# Recognition of a PBP domain-containing protein by a minibinder

A tryptophan, the largest side chain at the site, lay on a helix of the target, a PBP domain-containing protein from Geomonas. The same helix carried an aspartate, two valines and a threonine, and it was flanked by loops, one bearing a glutamate and another a leucine and two prolines.

The target sequence, which may represent one domain of the protein: MFHPKRFCITGTKILLLLCLIAWGQSSAHAAGFIVIANKSVIESTLTRAELQGIYLGEKVKWGNRKHIKIAVLEEERTLKEFLQVMLGKTPSQFDQHWVRMVTTGKASLPPAFPDSQQMIDFVAKTPNAIGFVAGGQTGDSVKTIAIK

The starting binder, 68 residues long: MNKNLSRKERREAFEEFLVEYVLFANGNAEAVEEGDEEAFEWARREVKKLSRREFRLLYRAFEILYLQ

Predicted starting complex, target first:
């Protein structure tokens, strides 16, 4: 009974090459988050510096001079990645910044939402709002902001 | 500084802080001076909608402003 090995050897070599093709092609989700805005927001693209200025309360108006309404996602993995990638901050550093904004009377805390669907619902109904969601889906009720 | 407050008094002060914060955050800080009871009732309902994170951060702000 000397031919059962022919199934293992042939299948293994060919399948390994196919597996490399399959798992290497899903890089379309390189970012774990998507920046979204209300459709009333005239910007469709922001620099990383502009987005950082928005989320630190340093940039307070859109190009049409409307007040920016910031929203924060509380989903821990996505929030941590967004803060690190876009602001270079930990969640603790971000929280300390906003506590200081409150104690100095400069701003109120941005509203926070526990999941991407509640974030989408808020952004869709709130003129001049900006937020972010877990990568994958945004829906047609909001616009996506490209970060350059 | 209010470092001699009982636990109950601290809780009540924080609840008052939260109501005034919500009025401020929604552009109605004048309701505090005017004694607008309808605005206070609205703000008490809005306080219940604050996230756990928002409560934590606002308590830290409260501590800085009133307990330190």
């Amino acid at each position: 009974m000397f031919h059962p090995k022919r199934f293992c050897i042939t299948g293994t070599k060919i399948l390994l090459l196919l597996c490399l093709i399959a798992w290497g092609q899903s890089s379309a989700h390189a970012a774990g988050f998507i920046v979204i805005a209300n459709k009333s927001v005239i910007e469709s693209t922001l620099t990383r510096a502009e987005l950082q200025g928005i989320y630190l309360g340093e940039k307070v108006k859109w190009g049409n001079r409307k007040h920016i309404k910031i929203a924060v996602l509380e989903e821990e993995r996505t929030l941590k990645e967004f803060l690190q990638v876009m602001l270079g901050k930990t969640p603790s550093q971000f929280d300390q910044h906003w506590v200081r904004m409150v104690t100095t009377g400069k701003a109120s805390l941005p509203p926070a939402f526990p999941d991407s669907q509640q974030m989408i619902d808020f952004v869709a109904k709130t003129p001049n709002a900006i937020g972010f969601v877990a990568g994958g889906q945004t829906g047609d009720s909001v616009k996506t902001i490209a970060i350059k | 500084m209010n470092k001699n407050l009982s636990r109950k008094e601290r809780r009540e002060a924080f609840e008052e802080f939260l109501v005034e914060y919500v009025l401020f955050a929604n552009g109605n800080a004048e309701a505090v001076e005017e004694g607008d009871e309808e605005a206070f009732e609205w703000a008490r309902r809005e306080v219940k909608k604050l996230s756990r994170r928002e409560f934590r951060l606002l308590y830290r702000a409260f501590e800085i402003l009133y307990l330190q």

All structures and effects described here were computed, and none was confirmed by experiment.

The starting binder met the target mainly through helix 4. Its Leu57 lay against target Asp95, Val99 and Leu109, its Arg53 formed a salt bridge with target Asp95, and its Arg60, Ala61, Ile64 and Leu65 followed the target helix from Val99 to Thr103. Binder Tyr21 reached the site from helix 1, and binder Ser51, in a loop, hydrogen-bonded to target Glu74. Each variant was made from the best design so far, called the reference, and compared with it.

(1) The Y21T variant's predicted grip on the target was far looser than before. In helix 1 of the binder, Tyr21 had rested against target Val102 and Ser108 and hydrogen-bonded to the backbone of target Leu109. With threonine, the binder could not be placed reliably. Threonine also has a hydroxyl, but on a short, branched side chain that probably could neither reach the target backbone nor cover the surface beneath the ring. The starting design remained the reference.

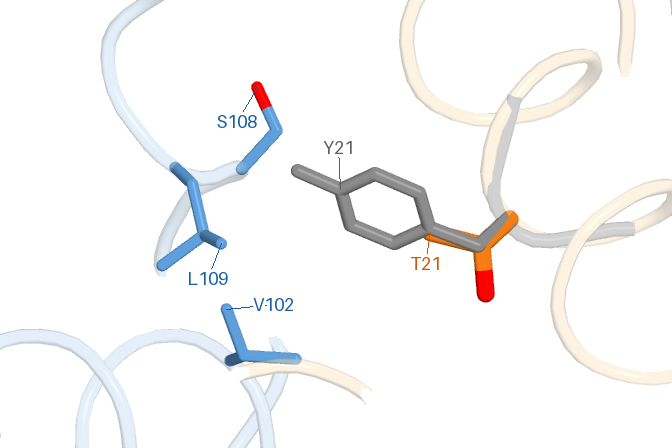
Y21T, with the variant laid onto the earlier design's pose near target Val102, Ser108 and Leu109, showing the old side chain in gray, the new one in orange and the target's residues in blue. Each close-up shows one of several predicted models, with close polar atoms joined by dashes; a bond that most other predictions lack is treated as absent in the text.

(2) R56K was examined next, and predicted binding was essentially unaffected by it. Neither arginine nor lysine at this position in the binder's helix 4 made a lasting contact with the target. The exchange preserved the positive charge and left the interface with little to gain or lose. It was not retained.

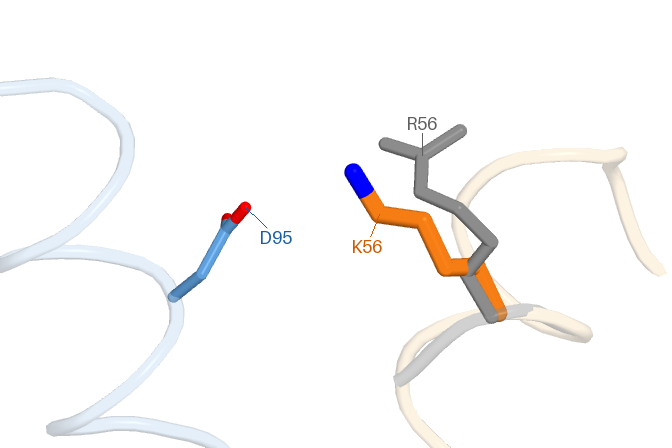
R56K, shown with target Asp95.

(3) For L57M/L58F, the model expected binding to fall steeply. Both leucines of the binder's helix 4 had touched target Leu109, and Leu57 had also met target Asp95 and Val99. The variant had no dependable binding geometry. Since methionine and phenylalanine are both hydrophobic, the result suggested that shape mattered here as well as nonpolar character, although either edit could have been responsible. Both leucines stayed.

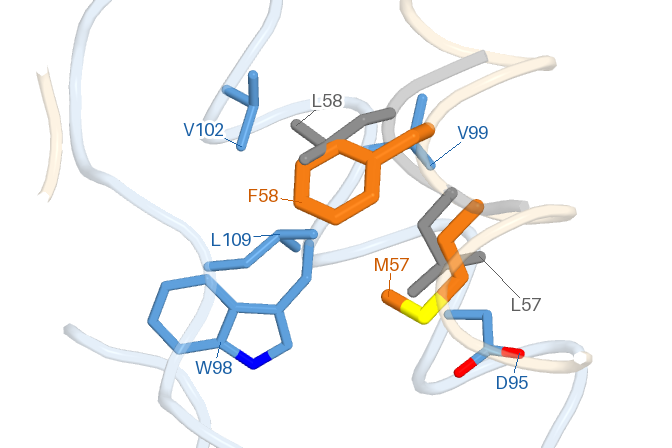
L57M/L58F, shown with target Asp95, Trp98, Val99, Val102 and Leu109.

(4) Under E54Q/F55R, the predicted affinity moved upward. Binder Glu54, in helix 4, had simply leaned on target Leu109. Gln54 kept that contact, extended to target Ala112 and formed a hydrogen bond with the backbone of target Pro110. An amide can donate a hydrogen bond to a backbone carbonyl, which a charged carboxylate cannot do. Binder position 55 made no persistent contact as either phenylalanine or arginine, but the edits came together, so the gain could not be assigned to one. This variant became the reference.

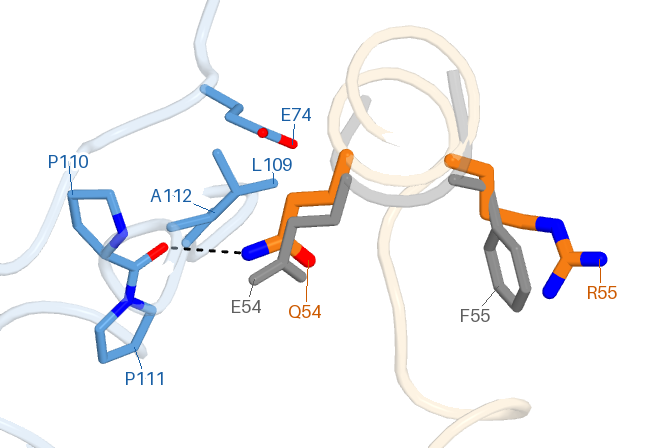
E54Q/F55R, shown with target Glu74, Leu109, Pro110, Pro111 and Ala112.

(5) The R53W variant's modelled grip was tighter than before. In the reference, Arg53 of the binder's helix 4 had formed salt bridges with target Glu74 and Asp95. Tryptophan gave these up and settled among target Val72, Glu74, Phe94, Trp98, Leu109, Pro110 and Ala112. It hydrogen-bonded to Asp95, while its backbone bonded to Glu74. Nearby, binder Ser51 came against target Ala112, and the backbone of binder Arg52 also bonded to target Glu74. The two acids evidently bordered a largely nonpolar pocket, and the indole seemed to suit both features, with a broad ring for burial and an NH for the aspartate. R53W was carried forward.

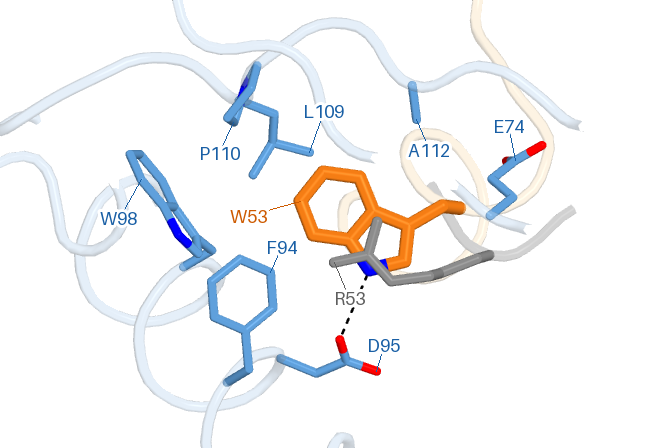
R53W, shown with target Glu74, Phe94, Asp95, Trp98, Leu109, Pro110 and Ala112.

(6) When F24W/L57Y was examined, predicted binding was greatly diminished. Binder Phe24, in helix 1, had only grazed target Gly105, whereas binder Leu57 had been seated among target Asp95, Val99 and Leu109. No reliable arrangement of the complex emerged. A rigid tyrosine ring with a polar tip may have been too much for the space that leucine occupied, but this variant alone could not separate the two edits. Neither was kept.

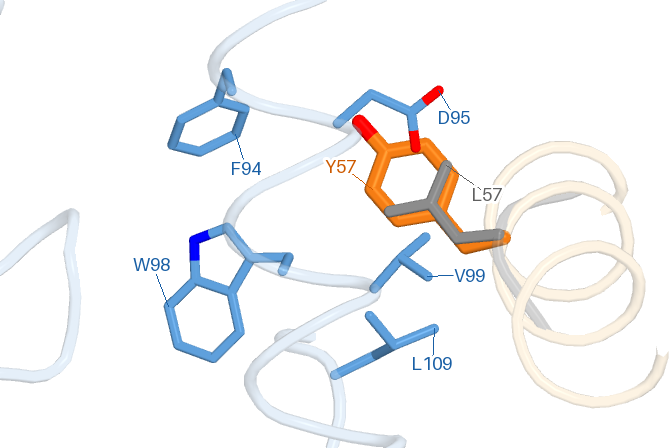
The L57Y edit, shown with target Phe94, Asp95, Trp98, Val99 and Leu109.

(7) For F24H/R56Q, the model expected binding to hold. Histidine at binder position 24 lost the faint touch on target Gly105. Binder Arg56, which by now formed a salt bridge with target Asp95, gave way to a glutamine with no regular contact. Both interactions appeared dispensable, perhaps because the first was marginal and the second had to compete with water. The reference was unchanged.

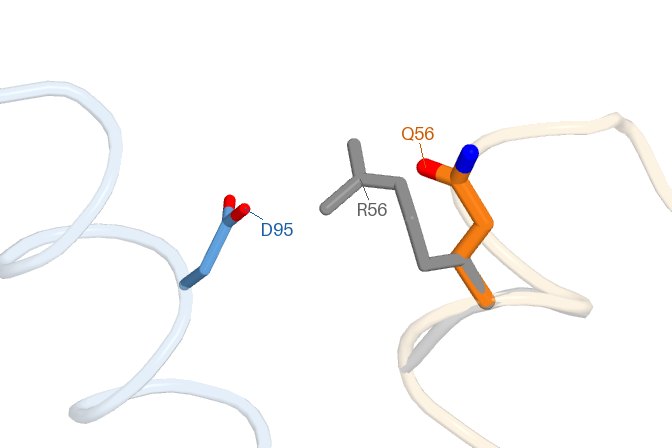
The R56Q edit, shown with target Asp95.

(8) Under N26H, the computed affinity did not move appreciably. Position 26 belonged to the binder's helix 1, but neither asparagine nor histidine engaged the target from there. The result fitted an exchange of polar side chains outside the interface, and the edit was set aside.

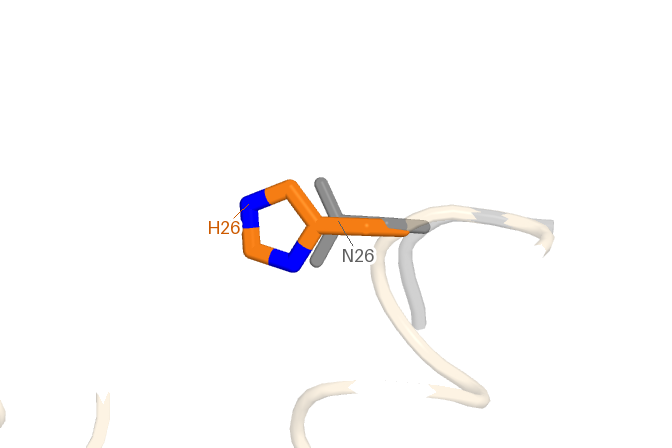
N26H, with no target residue close enough to be drawn.

(9) The R56K variant, now made in a reference containing Trp53, had a predicted grip no tighter or looser than before. Binder Lys56 formed the same salt bridge with target Asp95 as arginine had. Either cation could therefore reach the acid, although the glutamine in variant 7 had suggested that the pairing contributed little. Arg56 stayed.

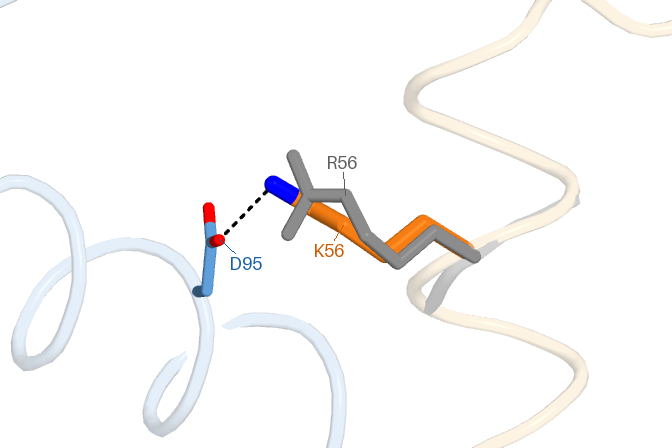
R56K in the later reference, shown with target Asp95.

(10) V47A was examined, and modelled binding was much the same with it. Binder Val47 lay in helix 3, clear of the target, and alanine made no contact either. Removing two methyl groups there apparently left the binding face undisturbed. The variant did not replace the reference.

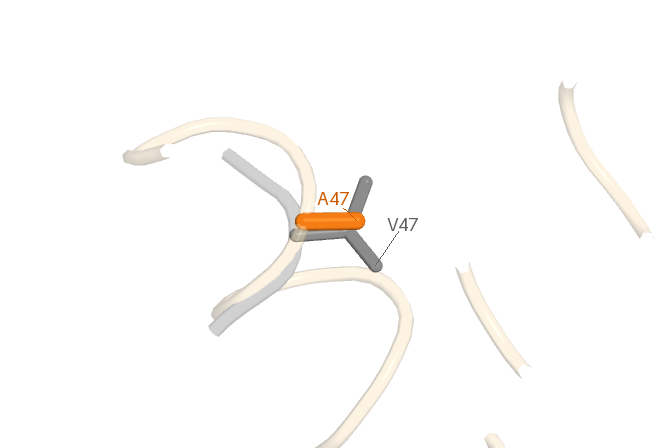
V47A, with no target residue near enough to be shown.

(11) For R55Y/R56K, the model expected binding to stay level. Binder position 55, in helix 4, remained out of steady contact as tyrosine, and binder Lys56 again paired with target Asp95. Because R56K alone had been neutral, position 55 seemed to accept an aromatic side chain about as readily as a charged one. Neither edit was adopted.

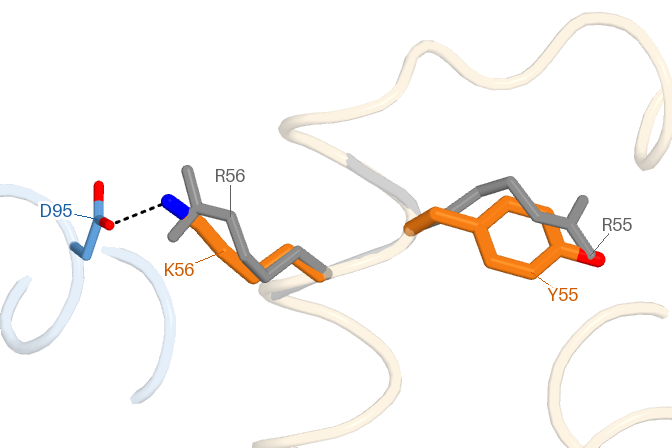
R55Y/R56K, shown with target Asp95.

(12) Under F24W/F40I/V47A, the predicted affinity rose. Where binder Phe24 had brushed target Gly105, Trp24 lay against Gly105, Ala107 and Ser108. The small side chains of this target loop leave its backbone accessible to a broad, flat ring. Binder positions 40 and 47, both in helix 3, stayed off the target before and after. Trp24 was the likeliest source of the gain, but it was not isolated: V47A had been neutral alone, and F40I might have acted through the binder's own packing. The result also pointed toward L57Y as the liability in variant 6. All three edits entered the reference.

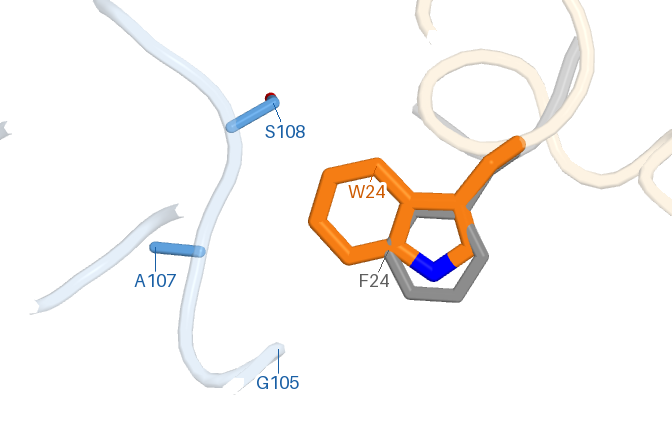
The F24W edit, shown with target Gly105, Ala107 and Ser108.

(13) The W53Y/Q54L variant's computed grip was much looser than before. Binder Trp53 had filled the pocket beside target Phe94 and Trp98 and bonded to target Asp95, while binder Gln54 had bonded to the backbone of target Pro110. The variant found no trustworthy placement. Tyrosine has a smaller ring with its donor in a different position, and a leucine side chain cannot hydrogen-bond, so either change or both might have unseated the binder. The reference stood.

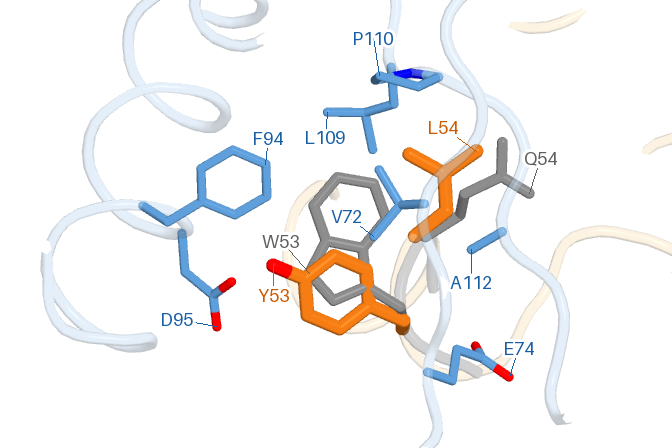
W53Y/Q54L, laid onto the earlier design's pose, with target Val72, Glu74, Phe94, Asp95, Leu109, Pro110 and Ala112.

(14) S51T/W53L was examined, and predicted binding was sharply diminished by it. In the binder's loop, Thr51 kept the hydrogen bond to target Glu74 but leaned on that residue instead of target Ala112. Binder Leu53 touched only Glu74, having lost the pocket contacts and hydrogen bonds of tryptophan, and the backbone bond from binder Arg52 to target Glu74 disappeared too. The vacated pocket was the most plausible explanation, though a contribution from threonine could not be excluded. Both edits were discarded.

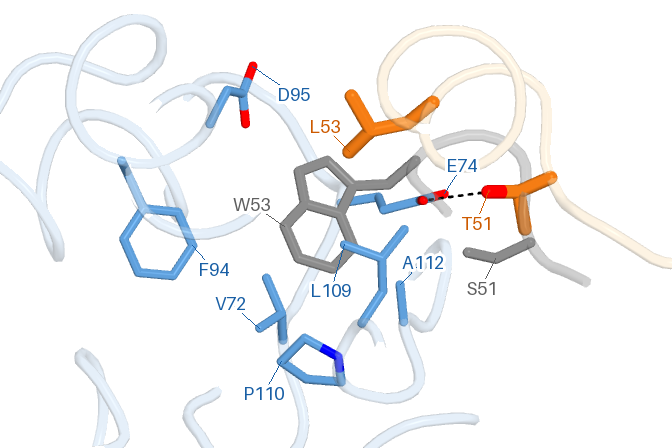
S51T/W53L, shown with target Val72, Glu74, Phe94, Asp95, Leu109, Pro110 and Ala112.

(15) For S51N/L58A/L65V, the model expected a large fall in binding. Binder Ser51 had bonded to target Glu74 and touched target Ala112, while binder Leu58 and Leu65 had met target Leu109 and Thr103, respectively. The resulting complex was too uncertain for its contacts to be read. Shortening both leucines may have removed nonpolar support along helix 4, and asparagine may have fitted the loop poorly, but their shares were unknown. None of the edits was retained.

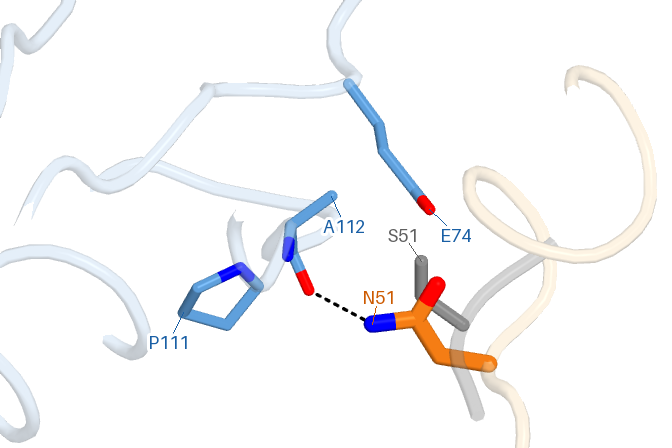
The S51N edit, shown with target Glu74, Pro111 and Ala112.

(16) Under Y21R, the modelled affinity moved downward. Binder Arg21 only skimmed target Val102 and Ala107, without tyrosine's close packing or its hydrogen bond to the backbone of target Leu109. Binder Ala61 came against target Val102, which evidently did not compensate. Arginine has length and hydrogen-bond donors, so this result, together with that for threonine, suggested that the position needed a firmly placed ring and its hydroxyl more than reach or polarity alone. Tyr21 was kept.

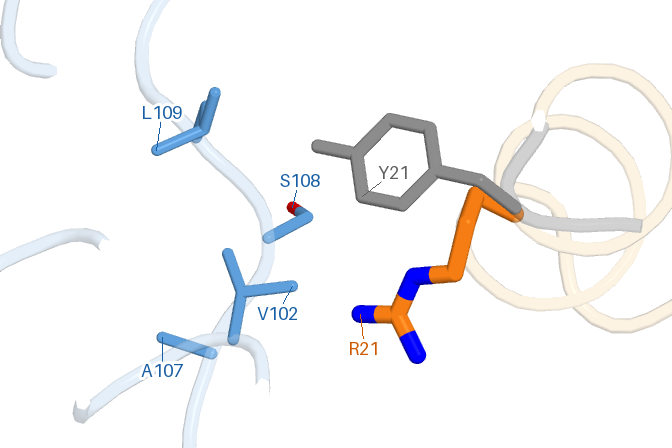
Y21R, shown with target Val102, Ala107, Ser108 and Leu109.

(17) The R52K variant's predicted grip was about as tight as before. Binder residue 52, in helix 4, hydrogen-bonded to target Glu74 through its backbone, and lysine did so just as arginine had. A main-chain interaction would be expected to survive such a conservative exchange. The reference kept Arg52.

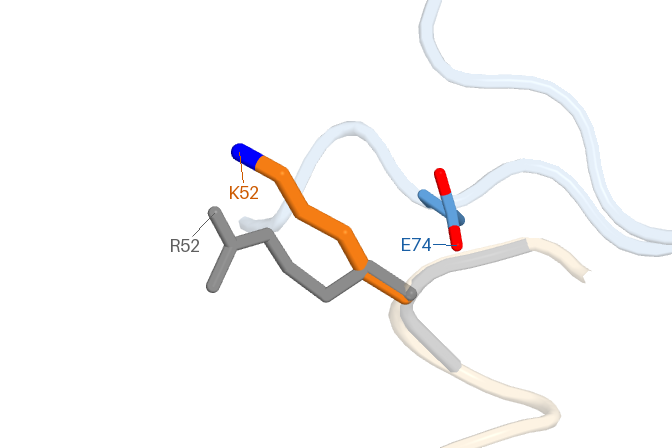
R52K, shown with target Glu74.

(18) Y21F/R56I/L57K was examined, and computed binding was severely diminished. The edits removed the hydroxyl of binder Tyr21, which had presumably supplied its bond to target Leu109, took away the charge that paired binder Arg56 with target Asp95, and put a charge in place of binder Leu57. No credible binding orientation remained. Position 56 had already tolerated a neutral residue, so suspicion fell more on the missing hydroxyl and on a lysine beside target Val99 and Leu109. The edits were not separated, and none was carried forward.

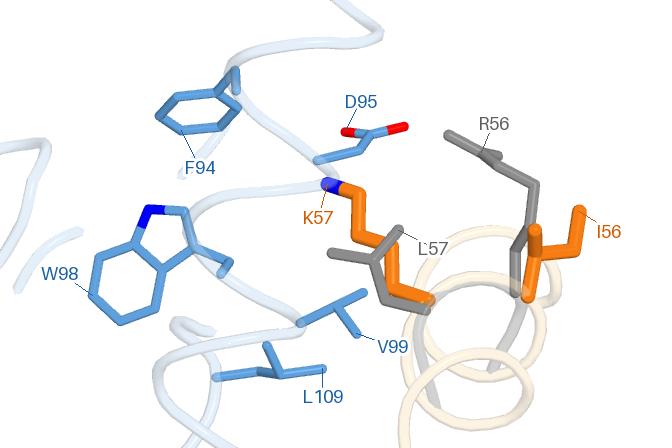
The L57K and R56I edits, laid onto the earlier design's pose, with target Phe94, Asp95, Trp98, Val99 and Leu109.

(19) For Q54E, the model expected binding to hold. Binder Glu54 still rested on target Leu109 but lost the bond to the backbone of target Pro110, and binder Ser51 lost its bond to target Glu74. The contacts did not explain why these losses cost so little. At least in this background, glutamine was not essential, which cautioned against crediting it alone for variant 4. The reference was unchanged.

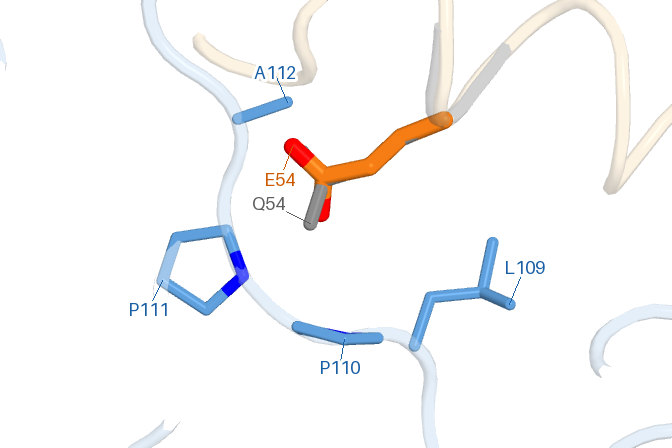
Q54E, shown with target Leu109, Pro110, Pro111 and Ala112.

The best design overall was variant 12, which differed from the start by F24W/F40I/V47A/R53W/E54Q/F55R. It was predicted to bind far better than the starting design, and its interface was modelled with confidence.

The final sequence: MNKNLSRKERREAFEEFLVEYVLWANGNAEAVEEGDEEAIEWARREAKKLSRWQRRLLYRAFEILYLQ

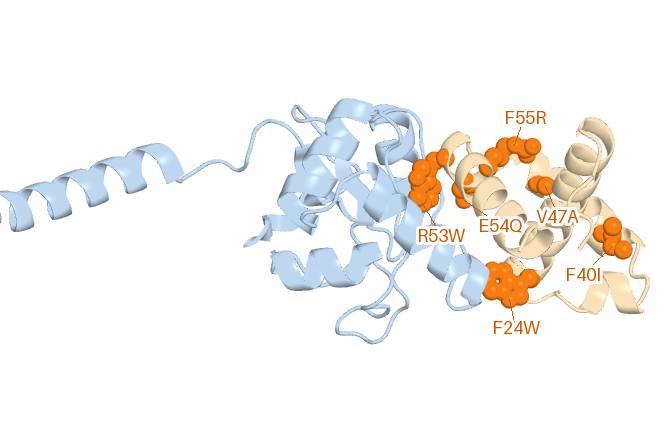
The whole final complex, with the target in pale blue, the binder in pale orange and the side chains that differ from the start as orange spheres.

The predictions favored a binder that met this target with aromatic rings around a patch of leucines. Tryptophan at binder position 53 had the clearest support, filling the pocket formed by target Val72, Phe94, Trp98, Leu109 and Pro110 while bonding to Asp95. Tyrosine was preferred at binder position 21, where it covered target Val102 and Ser108 and bonded to the backbone of Leu109. Tryptophan at binder position 24 suited the target loop from Gly105 to Ser108, although its benefit was seen only alongside other edits. Leucine was the safest choice at binder positions 57, 58 and 65, against target Val99, Leu109 and Thr103, as was serine at 51, beside target Glu74, with the reservation that these positions were changed only in combinations.

Binder positions 26, 47, 52, 54, 55 and 56 tolerated the alternatives tried, and salt bridges to the target's acids appeared less valuable than well-fitted rings. The predictions argued against smaller side chains at binder position 53, against replacing its Tyr21 with a short or flexible polar residue, and against adding bulk or charge at its Leu57.